Mutations in a minibinder against a CaMKII association domain

The target is a protein containing the association domain of calcium/calmodulin-dependent protein kinase II (CaMKII).

Target sequence: MSAPPEQASPEQHLMHLQARLLEAIACGDWNEYTELCSPELTCFEPECDGHLVDGLDFHKYYFELAAHKKSTAPPPQQPMMARPAPPPQTTVLNTRIKMFGDNGALVTYNRLIQVHDDQTKKPTTLISMETRIWERQPGNRWMNVHFHRSFQGKS

Starting design: MASSDDDRDYQRLLREIFRLVDRGMEEMKRSGISEEEIIERILPELMERFHELFGDVDPDEEEELEEILRQMIRYLLRQYR

All structures and binding outcomes described here are computer predictions, not measurements.

1. The mutation Y80V, in the binder's third helix, is predicted to be deleterious. The tyrosine rests against target H51 and L52 and hydrogen-bonds to the L52 backbone, whereas valine only grazes H51. Valine is probably too short for this site, and the starting sequence remains the working design.

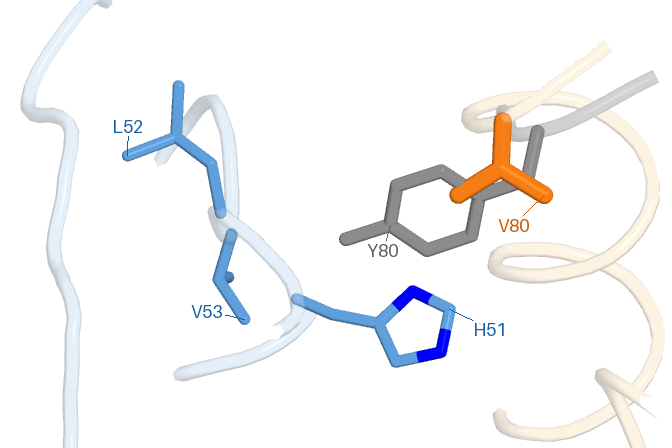
Y80V beside target H51, L52 and V53, with the old side chain in gray, the new one in orange and target residues in blue. Here and below, any dashes link polar atoms that lie close in one sampled model; the text counts only contacts that most of the models share.

2. With Y75L, also in helix 3, the design is expected to be a stronger binder. Leucine gives up a hydrogen bond to the backbone of target D54 but keeps the packing against D57, F58 and Y61. A smaller aliphatic group may fit better beside these rings, though binder I68 also gains contact with target Y61, and binder D5 a backbone hydrogen bond to R149. Y75L joins the working design.

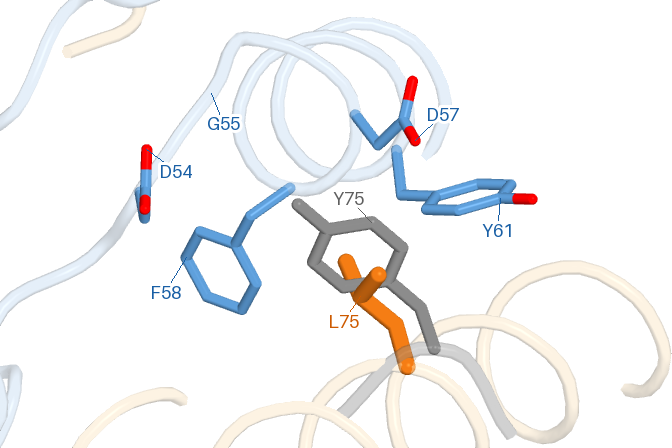
Y75L with target D54, D57, F58 and Y61.

3. R15D, in helix 1, is disfavored by the calculation. Arginine lies against target E47, while aspartate makes only marginal contact with P46 and E47. A short, negative side chain plausibly suits this acidic loop poorly, so R15 stays.

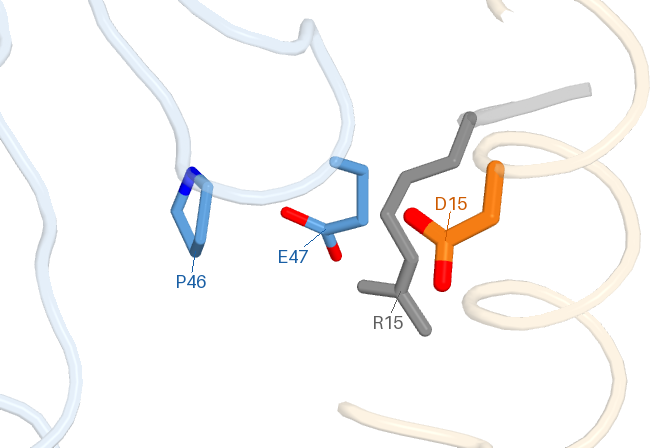
R15D with target P46 and E47.

4. E61Y, in helix 3, is predicted to be neutral and is not kept. Glutamate and tyrosine both lean on target H68, so the ring finds no new partner. Binder D5 and D6 lose their polar links to target R149, which suggests that these matter little.

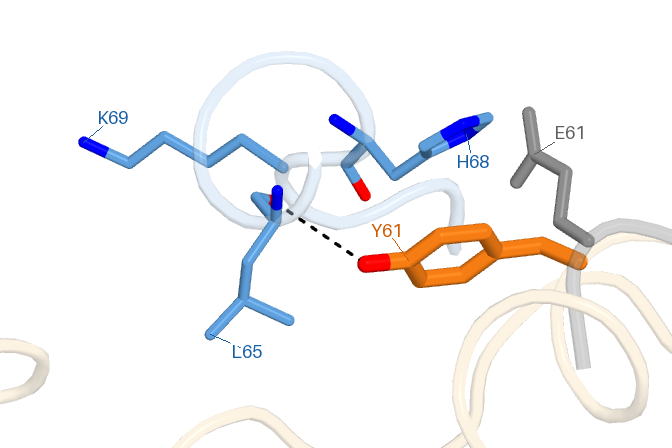
E61Y with target L65, H68 and K69.

5. The calculation disfavors Q79Y, near the end of helix 3. Both side chains touch target D54 and hydrogen-bond to its backbone, so the local contacts do not explain the result. Elsewhere, binder F18 loses target V53 and binder D5 loses R149, perhaps as the design adjusts to the bulkier ring. Glutamine is retained.

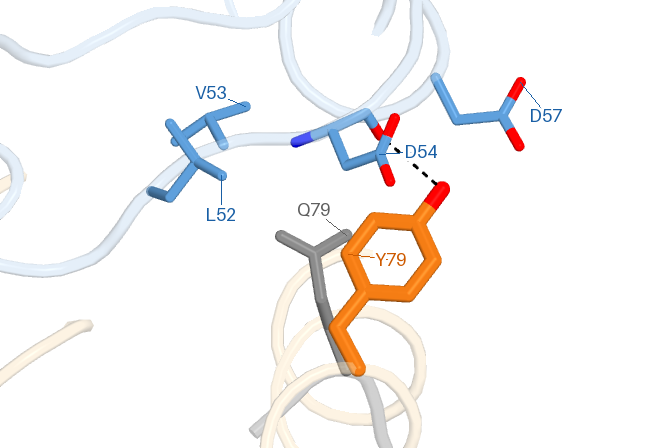
Q79Y with target L52, V53, D54 and D57.

6. Q11M, in helix 1, leaves predicted binding about the same. Methionine occupies the place of glutamine against target E47 and F151, apparently gaining nothing from its greater hydrophobicity. The working design is unchanged.

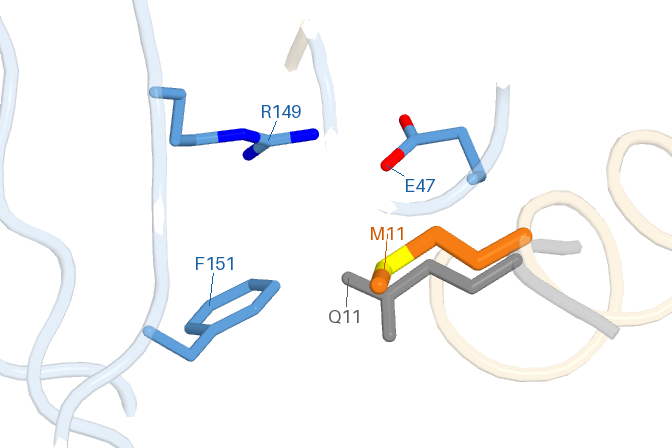
Q11M with target E47, R149 and F151.

7. R15M+L69Q is predicted to destabilize the complex. Methionine still contacts target E47, but in helix 3 the glutamine leaves target L65 to pack against and hydrogen-bond with Y61, and the binder shifts on the target. Losing a leucine-to-leucine contact could be costly, although the effects of the two mutations cannot be separated. Neither is kept.

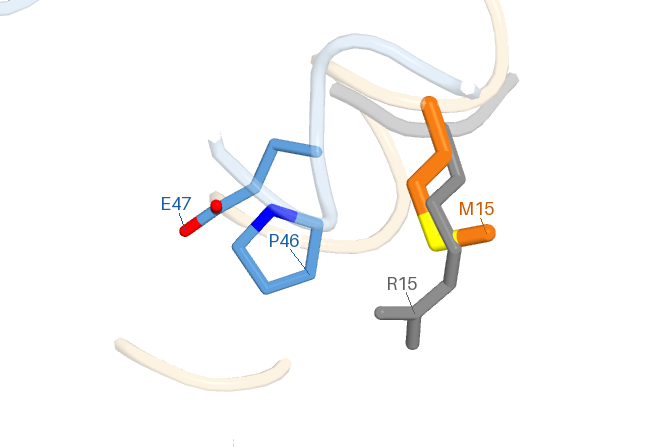
R15M with target P46 and E47.

8. L75I is favored by the calculation and enters the working design. Isoleucine meets the same target residues as leucine, D57, F58 and Y61, while binder Q79 gains contact with target V53 and binder D5 loses its bond to R149. The β-branched shape may fit this patch more closely, but the contacts alone do not establish that.

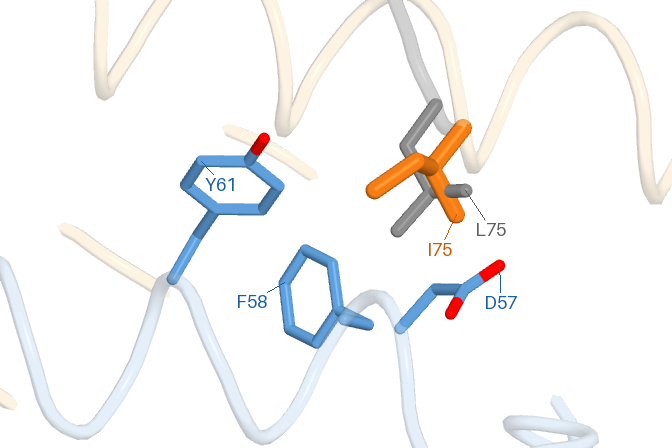
L75I with target D57, F58 and Y61.

9. D7F+E61Q is predicted to stabilize the complex. In helix 1, the aspartate forms a salt bridge with target K69, whereas phenylalanine settles on a hydrophobic strand surface made of I113, V115, L126 and F151. Binder D6 takes over the bridge to K69. At position 61, glutamine keeps a backbone hydrogen bond to target H68 but packs against T72 instead. Covering the nonpolar patch is an attractive explanation, though neither mutation is tested alone, and both are carried forward.

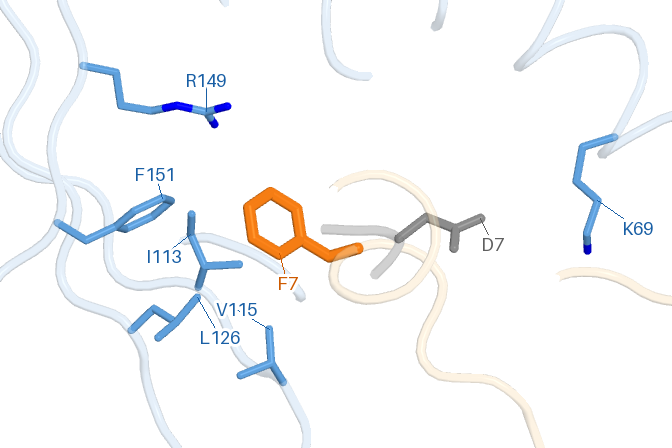
D7F with target K69, I113, V115, L126 and F151.

10. F7M+I75H is expected to give a weaker binder. Methionine keeps only target I113 from the strand patch, and histidine retains F58 and Y61 but loses D57. A salt bridge from binder R12 to target D118 also disappears. Reduced coverage at position 7 or added polarity at 75 could be responsible, and the pair is discarded.

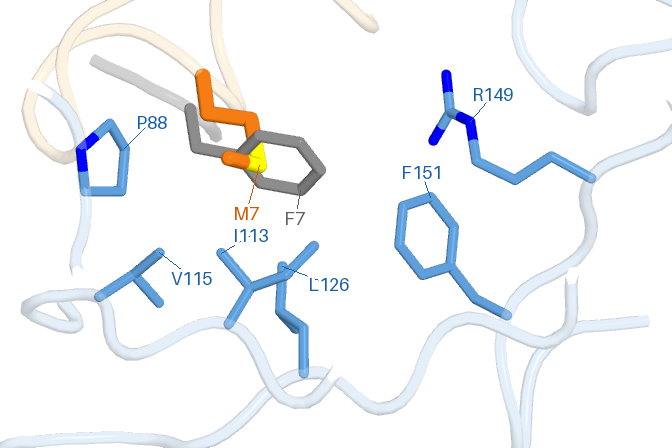
F7M with target I113, V115, L126 and F151.

11. Y10D, in helix 1, is predicted to be beneficial. Tyrosine lies against target Y62, L65 and A66, and aspartate exchanges this packing for a salt bridge with K69, displacing binder D6 from that role. Binder F50, in helix 2, also gains contact with K69. Charge pairing, or the room freed by removing the ring, may outweigh the lost packing. The working design takes Y10D.

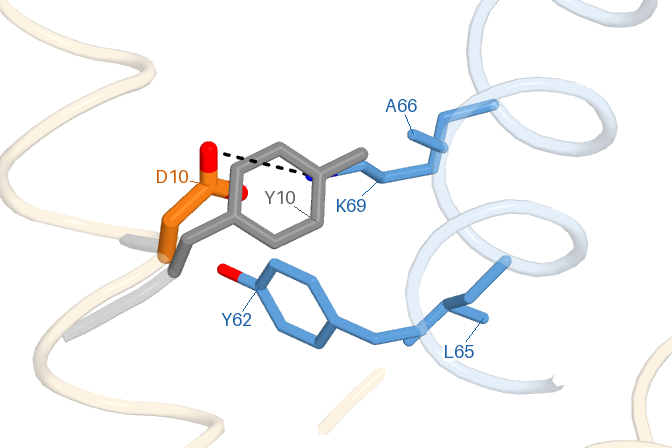
Y10D with target Y62, L65, A66 and K69.

12. F18L, in helix 1, is predicted to be strongly deleterious. Phenylalanine spans target C48, H51, V53 and F58, but leucine reaches only C48, and binder S4 and R8 also lose contact with target V115. Hydrophobicity alone seems insufficient here without the ring's size and flat shape. F18 stays.

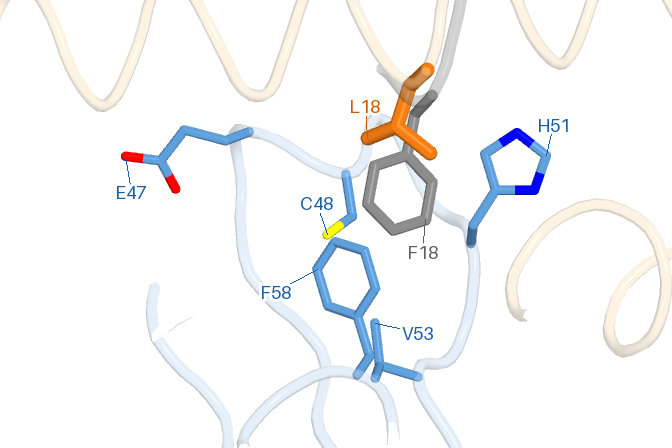
F18L with target C48, H51, V53 and F58.

13. The calculation is essentially indifferent to S3R, at the start of helix 1. Serine brushes target Q89, while arginine extends to P87. Contact with this proline-rich loop appears to add little, and the mutation is not adopted.

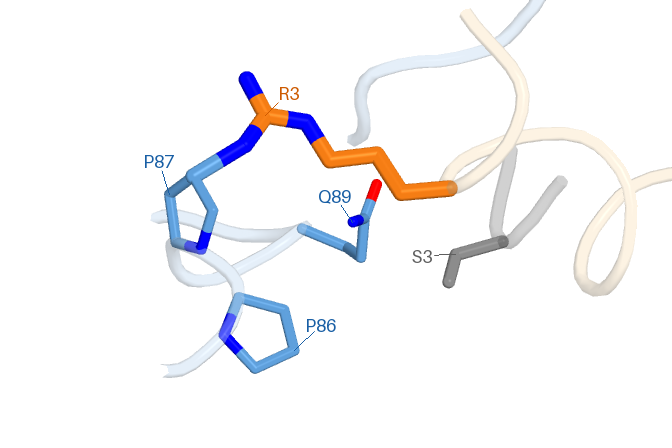
S3R with target P86, P87 and Q89.

14. Q11M, now on a background containing F7 and D10, is again predicted to be neutral. Methionine gives up the glutamine's hydrogen bond to target E47, still packs against that residue and adds contact with F151. The polar loss and nonpolar gain may cancel, and Q11 remains.

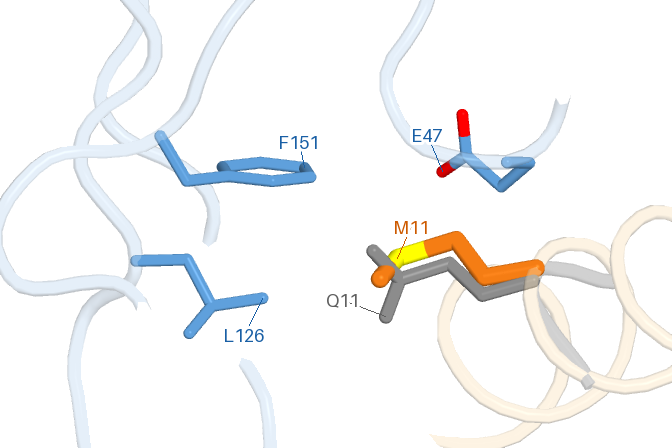
Q11M with target E47, L126 and F151.

15. R15H makes little difference to predicted stability. Histidine preserves the contact with target E47 and adds a hydrogen bond to D49. Set beside round 3, this suggests that arginine's full positive charge is dispensable if the replacement still packs against E47 and is not acidic. The working design keeps R15.

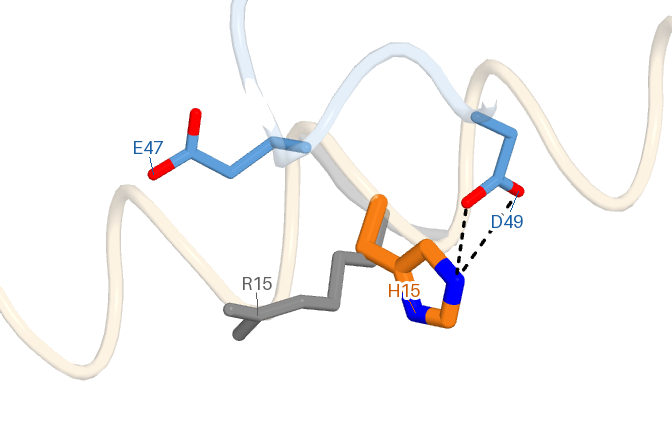
R15H with target E47 and D49.

16. F18Q+Q79V is expected to produce a much weaker binder. Glutamine at 18 leaves the phenylalanine's site, instead touching target D49 and hydrogen-bonding to the P46 backbone. Valine at 79 trades the hydrogen bond to target D54 for contact with H51 and V53, and the binder's placement shifts. Round 12 makes loss of the ring a likely cause, although Q79V may contribute. Both are rejected.

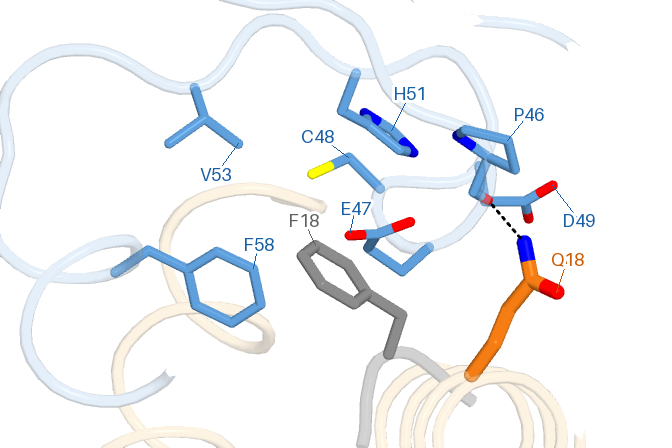
F18Q with target P46, C48, D49, H51, V53 and F58.

The best design is the one reached in round 11, which differs from the start by D7F+Y10D+E61Q+Y75I. It is predicted to bind far more strongly than the starting design, with a confidently modelled interface.

Final design: MASSDDFRDDQRLLREIFRLVDRGMEEMKRSGISEEEIIERILPELMERFHELFGDVDPDQEEELEEILRQMIRILLRQYR

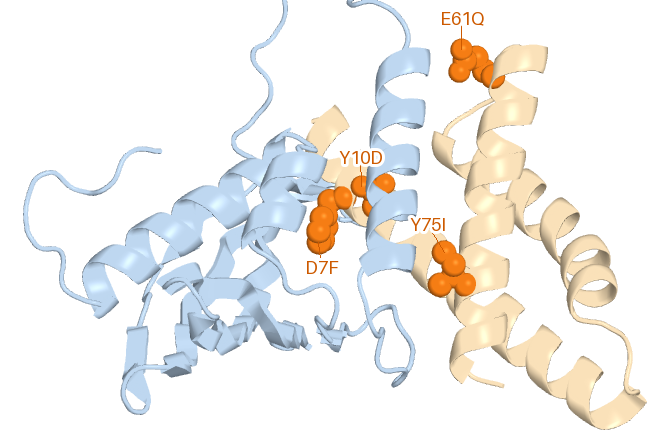
The final complex, with the target in pale blue, the binder in pale orange and side chains that differ from the start as orange spheres.

Against this target, the predictions favor an aromatic ring at binder position 18, spanning target C48, H51, V53 and F58, and a compact aliphatic residue at 75, preferably isoleucine, against F58 and Y61. They favor an acidic residue at 10 beside target K69, the reach of tyrosine at 80 toward H51 and L52, and glutamine over tyrosine at 79. Phenylalanine at 7, covering the target's hydrophobic strands, and leucine at 69, against target L65, are supported only by paired mutations. Binder positions 3, 11 and 61 tolerate the single substitutions tried. The calculations argue against shortening residue 80, against placing aspartate at 15 beside target E47 and, most strongly, against removing the ring at 18.